# Side-chain swaps in a minibinder against an endospore appendage protein

The surface covered by this 64-residue minibinder is the edge of a β-sheet and the face beside it, where hydrophobic side chains lie among charged ones. It belongs to an endospore appendages core domain-containing protein from Bacillaceae.

Target sequence: MSNEYEKYCPDLTTPPGCPDIFPRPPKPPRPPKKLKRPISDEICGNISQSCNGEPVEYWRSISIENLPSGTVSVVNKSDCTMIVNADLDGDGIADINLFIITENGQTKSATLDSISNLEIICEGDGAEKCTGTYCISLHYERFC

Starting binder: GKELERKWQEYTDEDKIDSEEELREAVEQAKEDFLKRFPNADDELQVFLFRNGDTLTIRIAAFV

Predicted starting complex, target first:
Amino acid sequence: MSNEYEKYCPDLTTPPGCPDIFPRPPKPPRPPKKLKRPISDEICGNISQSCNGEPVEYWRSISIENLPSGTVSVVNKSDCTMIVNADLDGDGIADINLFIITENGQTKSATLDSISNLEIICEGDGAEKCTGTYCISLHYERFC
Amino acid sequence: GKELERKWQEYTDEDKIDSEEELREAVEQAKEDFLKRFPNADDELQVFLFRNGDTLTIRIAAFV
């Protein structure tokens, strides 16, 4: 009965004292991830306009692909009626009424998912001054 | 990687701006002035316009 077993060479071996000479290729570098960075801004100013029904724009965002969210706060320091409007979708028309302030000394605010401008109409005696203050707290993200 | 910082400047115009054309010119001048100060700024400039009484302010920001 003959046996024809043949000794096989062992698998490839690393010589003693040598590091692994077949390292895995280095992974290609991943492209750097752009990180969203939250940004908060605050803008405040004085309201000063005639009570003649003509709109005055107090804030506008330009060159932002994603509109900020924010909170608008307005103080009426006049006897005129303040009609506070905004453009919420960036179409250039401030046609969304946020609120109306009829009383001297009254404060009103609104929080919005998106806003691109702020516009105020004052109504009353056209010779009267519509005065007050506004603040806008804005929140948005930038990739960097 | 390089670490970026947010830089911003405000440009206040004491002259009354009466038209959208004058406003566009003021915004473009402010952008040019910003890029002179920060020549490595990201091309995506953030621009806010806001009014304080009769005074217009242009805020420009970017990562640099």

The binder's second strand pairs with the target's backbone at Tyr58, Arg60 and Ile62. Its first and third strands reach toward the target's Ile39, and its helix approaches the target's Arg60.

All structures and binding changes here come from computer prediction, not experiment. Each step alters the template, the best design so far, which is replaced only when a variant is predicted to surpass it.

## I17Q/Q46D

The binder's loop residue Ile17 has no steady target contact, while Gln46, on the second strand, rests against the target's Tyr140. Taken on its own, this pair is predicted to favor binding, and it enters the template. Asp46 stays against Tyr140, hydrogen-bonds to it and forms a salt bridge with the target's Arg142. Gln17 makes no contact, so the new charge pairing is the likelier cause.

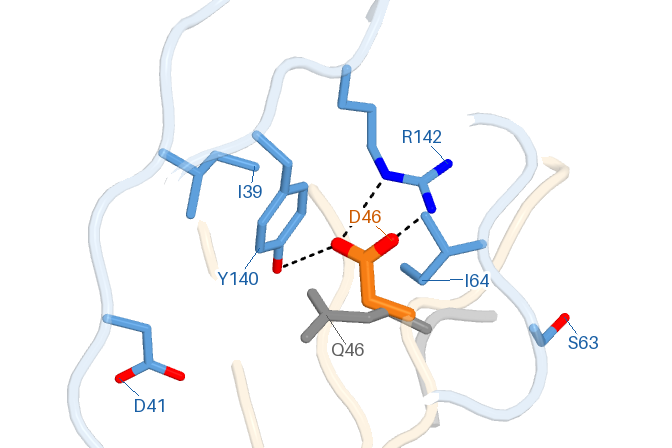
Q46D near the target's Tyr140 and Arg142, with the old side chain gray, the new one orange and target residues blue. Only one of the repeated predictions is pictured each time, with dashes for its possible hydrogen bonds; the text goes by what most predictions agree on, which may be fewer bonds.

## E44D/L49G

The binder's loop residue Glu44 forms a salt bridge with the target's Arg142, and Leu49, on the second strand, lies against the target's Arg60 and Ile62. The predicted takeaway is that binding deteriorates sharply. The variant cannot be placed reliably on the target. A shorter acid may reach poorly and glycine may loosen the strand, but this step cannot separate the two.

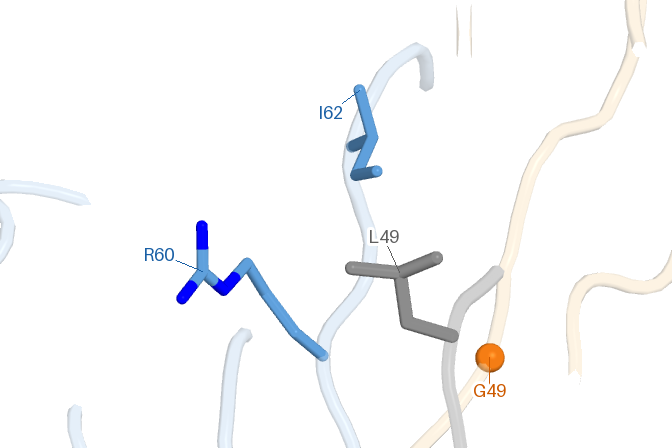
L49G beside the target's Arg60 and Ile62, with the variant laid onto the template's pose.

## F48M/L56F

The binder's Phe48, on the second strand, contacts the target's Trp59, Ser61, Ile64, Leu138 and Tyr140; Leu56, on the third, has no steady partner. Following these swaps, predicted binding is enhanced, and both join the template. Met48 nestles against the target's Ile43, Trp59 and Leu138. Flexible methionine may fit this hydrophobic patch better than a rigid ring, although Phe56, still without contact, could help through the fold.

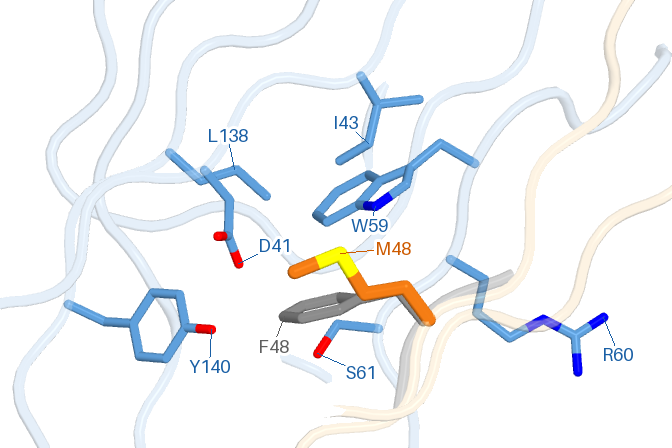
F48M among the target's Ile43, Trp59, Leu138 and Tyr140.

## N52D/A61S

The binder's Asn52, ending the second strand, sits against the target's Gly45 and hydrogen-bonds to its Asn46. Ala61, on the third strand, makes no steady contact. Relative to the template, the variant does essentially nothing to predicted binding. Asp52 reproduces the asparagine's contacts, as its similar shape would suggest, and Ser61 merely grazes the target's Tyr140.

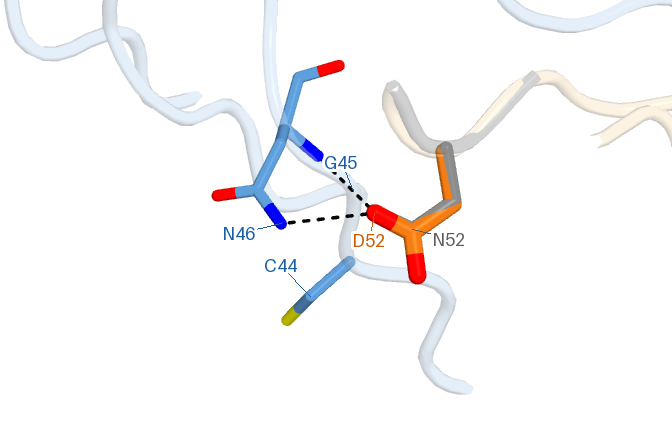
N52D beside the target's Gly45 and Asn46.

## I60V/A61S

Neither Ile60 nor Ala61, on the binder's third strand, steadily engages the target. By itself, this pair appears binding-neutral in the prediction. Val60 remains out of contact and Ser61 again brushes the target's Tyr140, probably too lightly to matter.

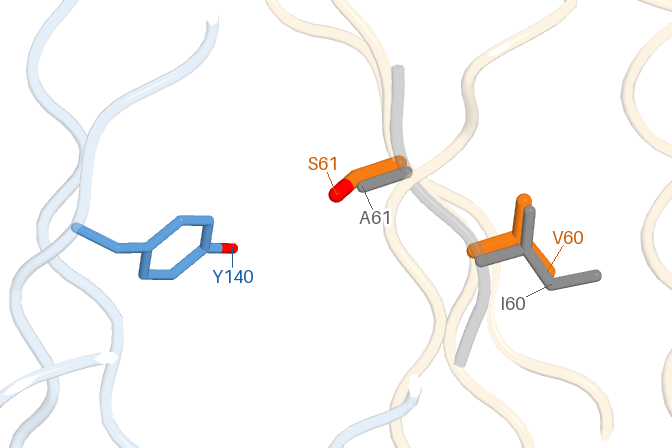
I60V and A61S with the target's Tyr140.

## L23I/L49G

Leu23, in the binder's helix, skims the target's Arg60. The binder's Leu49 bonds to that residue's backbone and leans on the target's Ile62. Here, computed binding holds steady. Gly49 keeps the backbone bond, while the binder's Val27 and, faintly, Ile23 meet Ile62, perhaps replacing the leucine. This casts suspicion on E44D in the earlier loss, though the template has changed since.

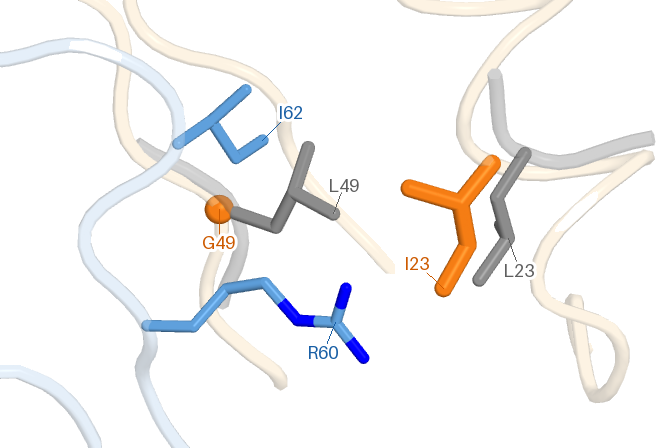
L23I and L49G near the target's Arg60 and Ile62.

## R6E/D46P

Arg6, on the binder's first strand, lies along the target's Ile39 and hydrogen-bonds to its Tyr140; the binder's Asp46 pairs with the target's Arg142. After both swaps, predicted binding is greatly reduced. Glu6 hardly reaches Ile39, Pro46 touches Arg142 without a charge to offer, and the binder's Glu44 loses its salt bridge too. These losses, or proline's distortion of the strand, could each be responsible.

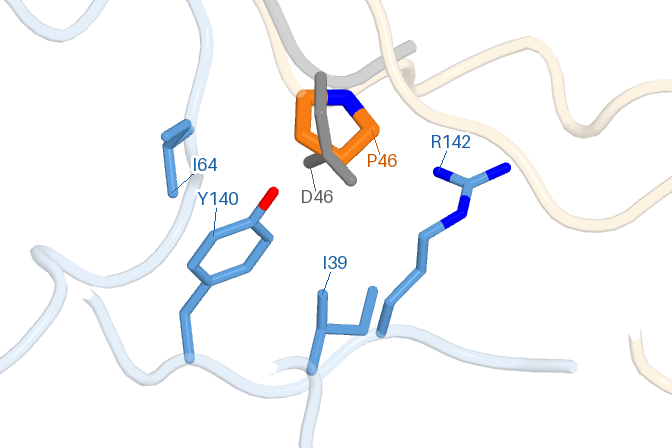
D46P among the target's Ile64, Tyr140 and Arg142.

## E44R/R51Y

The binder's Glu44 pairs with the target's Arg142, while Arg51, on the second strand, lies against the target's Tyr58 and bonds to the backbone of its Glu57. What this variant does to predicted binding is reduce it. Arg44 brings positive charge near Arg142. Tyr51 keeps the strand pairing and meets the target's Val56 but gives up the Glu57 bond, and the binder's Asn52 loses contacts. Repulsion is plausible, though either swap may contribute.

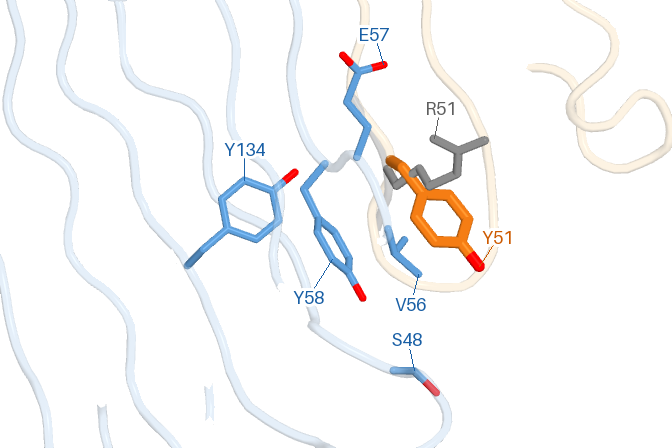
R51Y beside the target's Val56, Glu57 and Tyr58.

## D42S/L45T

In the binder's loop, Asp42 brushes the target's Phe143 and Cys144, and Leu45 its Arg142. Taken alone, the pair is predicted to be neutral. Both replacements remain peripheral. The binder's Glu44 trades its salt bridge for packing on Arg142 and a bond to the Phe143 backbone, so the bridge itself seems replaceable.

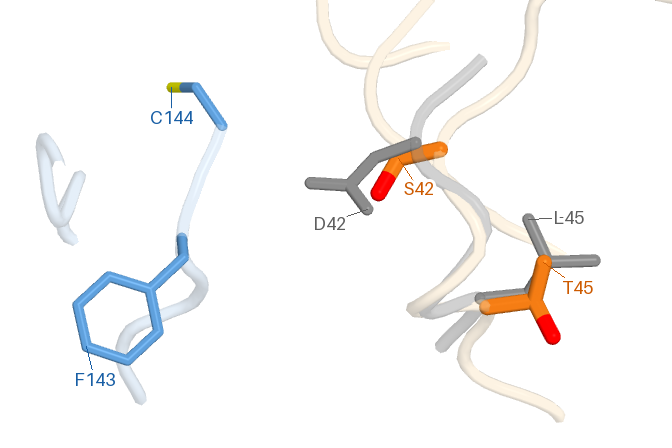
D42S and L45T near the target's Phe143 and Cys144.

## V47I/G53S

The binder's Val47, on the second strand, pairs with and rests against the target's Ile62; loop residue Gly53 bonds to the backbone of the target's Asn46. The takeaway is that modelled binding stays level. Ile47 also reaches the target's Ser63, and Ser53 adds a hydrogen bond to Asn46. Both preserve the backbone pairing, which may matter more than these additions.

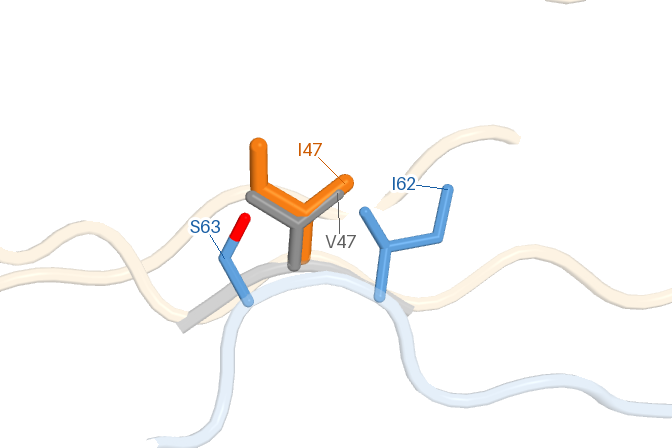
V47I beside the target's Ile62 and Ser63.

## L45M/N52D

The binder's Leu45 grazes the target's Arg142, and Asn52 engages the target's Gly45 and Asn46. Following these swaps, predicted binding is unaltered. Met45 is equally marginal and Asp52 again retains the contacts, suggesting that amide and acid serve alike there.

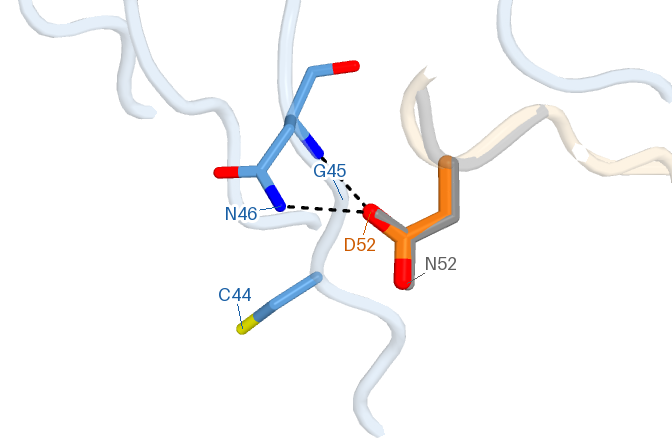
N52D with the target's Cys44, Gly45 and Asn46.

## R6V/V47I

The binder's Arg6 spans the target's Ile39 and Tyr140, while Val47 adjoins the target's Ile62. Relative to the template, this variant lowers predicted binding. Ile47 keeps its contacts, but Val6 scarcely meets Ile39 and cannot bond to Tyr140. Because V47I was tolerated earlier, losing arginine's reach is the probable cause.

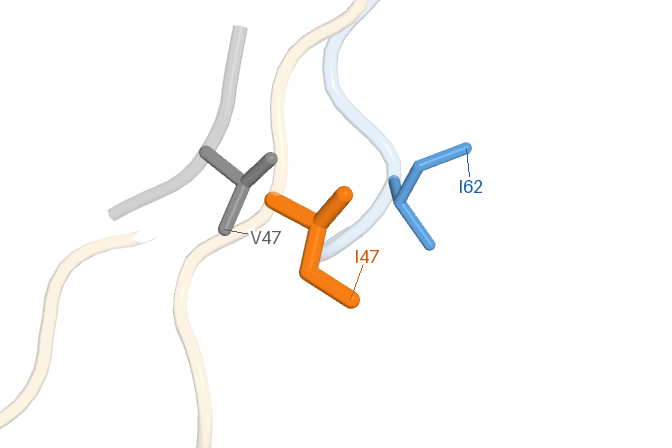
V47I against the target's Ile62.

## M48R/F63M

The binder's Met48 fills the patch at the target's Ile43, Trp59 and Leu138. Phe63, on the third strand, contacts the target's Arg37, Ile39, Arg142 and Cys144. This pair is predicted to disfavor binding strongly. No dependable complex emerges. Burying a charge among hydrophobic residues is probably costly, but removing the broad aromatic contact could be too.

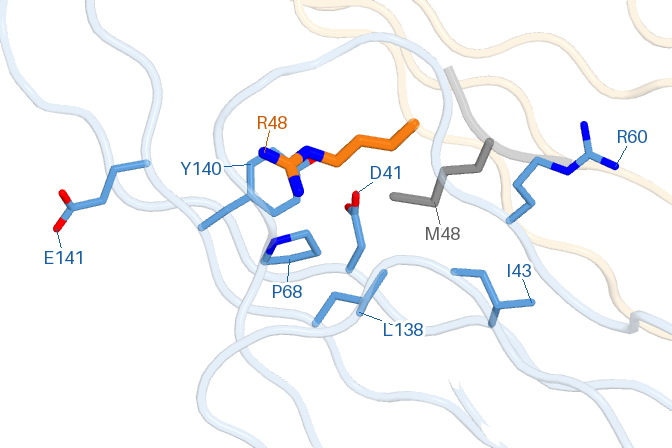
M48R near the target's Ile43, Leu138 and Tyr140, with the variant laid onto the template's pose.

## L45V/F50R

The binder's Leu45 skims the target's Arg142, and Phe50, on the second strand, covers the target's Ile43 and Trp59. In the prediction, binding deteriorates. Val45 stays peripheral. Arg50 keeps Ile43 and bonds to the backbone of the target's Cys44, but leaves Trp59, and the binder's Glu20 loses its salt bridge. Since position 45 has tolerated other swaps, the missing ring is the likelier reason.

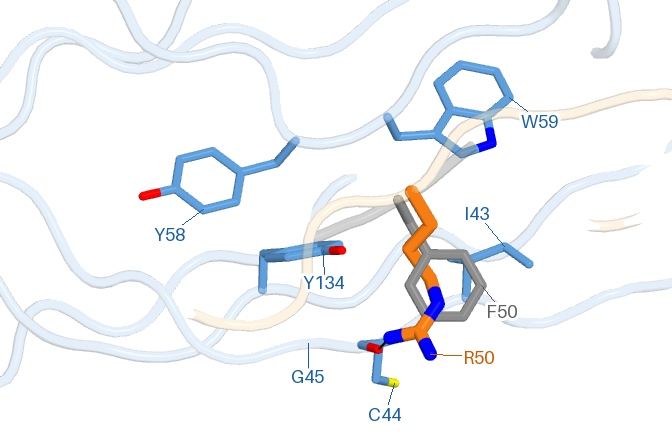
F50R near the target's Ile43, Cys44 and Trp59.

## E20D/L45Y

Glu20, in the binder's helix, forms a salt bridge with the target's Arg60, while Leu45 sits at the rim by the target's Arg142. With these swaps, computed binding is reduced. Asp20 makes no steady contact, apparently being too short, and Tyr45 just brushes the target's Ser63. The broken bridge may explain the decline, though the binder's Glu44 and Met48 also lose contacts.

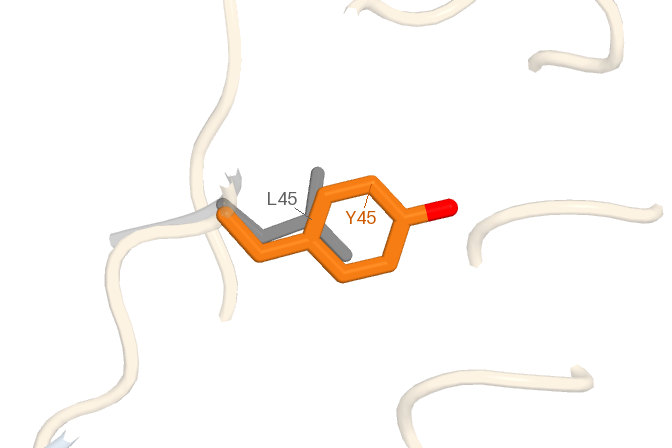
L45Y, with no target residue close enough to be drawn.

## Y11P/N52D

Tyr11, on the binder's first strand, has no steady target contact; Asn52 meets the target's Gly45 and Asn46. What the variant does to predicted binding is reduce it steeply. Asp52 behaves as before, but the binder's Arg6 loses both partners and its Leu4 leaves the target's Cys144. Pro11, though itself out of contact, probably disrupts the strand that positions them.

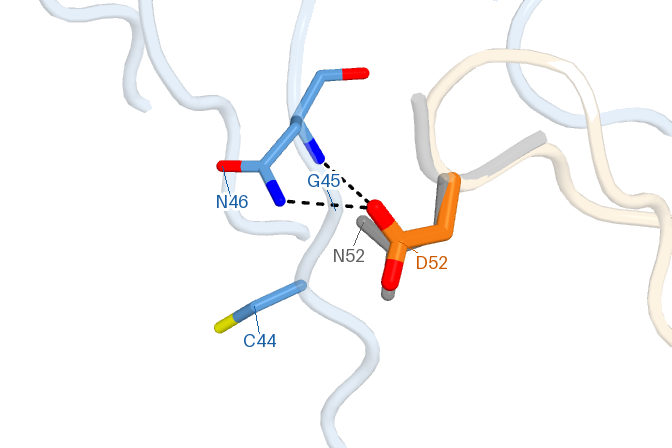
N52D next to the target's Gly45 and Asn46.

## L45F/F50Y

The binder's Leu45 lightly meets the target's Arg142, and Phe50 lies over the target's Ile43 and Trp59. On its own, this pair appears neutral for predicted binding. Phe45 stays marginal and Tyr50 keeps both hydrophobic partners, consistent with the ring being what matters.

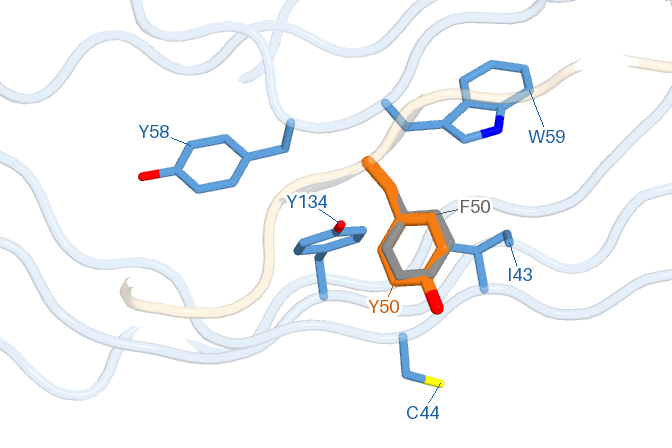
F50Y against the target's Ile43 and Trp59.

## E44I/R59E

The binder's Glu44 pairs with the target's Arg142, while Arg59, on the third strand, hovers by the target's Asp41, Glu42 and Ile43. The predicted takeaway is that binding weakens. Ile44 offers Arg142 only a backbone bond, Glu59 sets one acid near another at Asp41, and the binder's Arg6 loses its usual partners. Both swaps worsen the charge match, so either could be responsible.

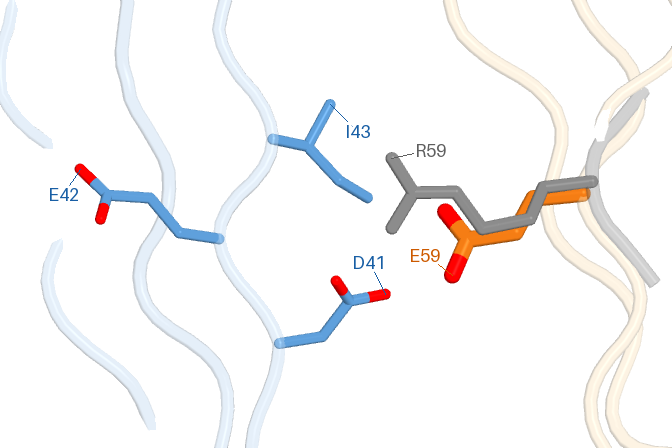
R59E near the target's Asp41, Glu42 and Ile43.

## L4V/L49D

The binder's loop residue Leu4 contacts the target's Arg37 and Cys144, and Leu49 engages the target's Arg60 and Ile62. Following these swaps, predicted binding is much reduced. The binder shifts, and neither new residue holds a steady contact. Aspartate beside hydrophobic Ile62 may upset strand pairing in a way glycine need not, although the shorter Val4 may share responsibility.

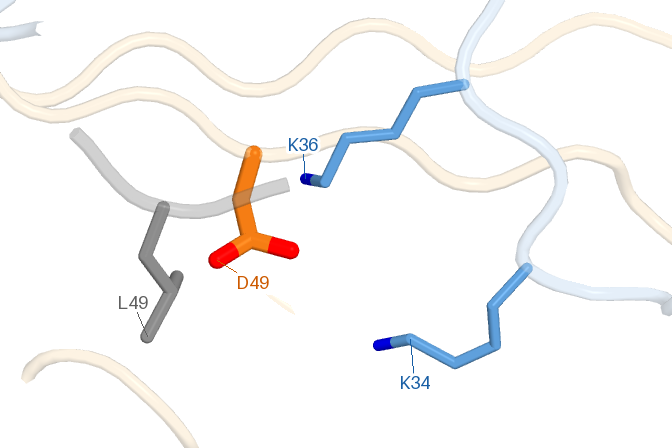
L49D near the target's Lys34 and Lys36, with the template laid onto the new pose.

## What the target wants from a binder

The best design carries I17Q/Q46D/F48M/L56F. It is predicted to bind better than the starting design, with a confidently modelled interface.

Final binder: GKELERKWQEYTDEDKQDSEEELREAVEQAKEDFLKRFPNADDELDVMLFRNGDTFTIRIAAFV

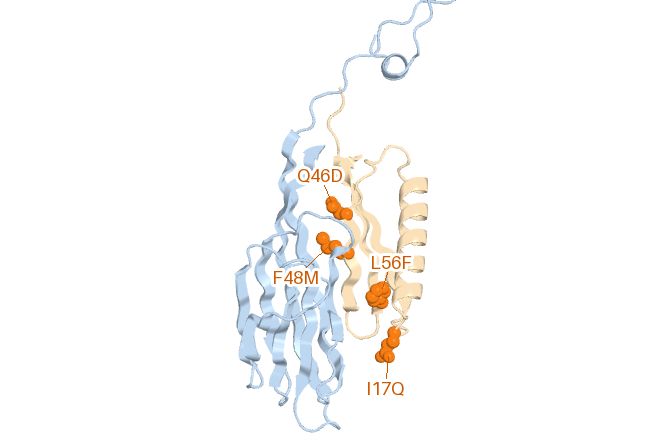
The final complex, with the target pale blue, the binder pale orange and the side chains that differ from the start as orange spheres.

The predictions favor a binder whose residues 47 to 53 pair with the target's backbone. That strand should present methionine at 48 and an aromatic ring at 50 to the patch around the target's Ile43 and Trp59, with uncharged residues at 47 and 49. Around this center, they favor binder Asp46 and Glu44 facing the target's Arg142, Glu20 reaching its Arg60, and Arg6 spanning its Ile39 and Tyr140. The binder's Leu4 and Phe63 cover the target's Arg37 and Cys144, and are best retained. Binder position 45 accepts varied side chains, and 52 takes asparagine or aspartate.

The predictions disfavor charges on the hydrophobic patch, like charges facing each other, shortened side chains at binder positions 6, 20 and 44, and proline within the binder's strands. Because every swap came with a partner, these assignments remain inferences.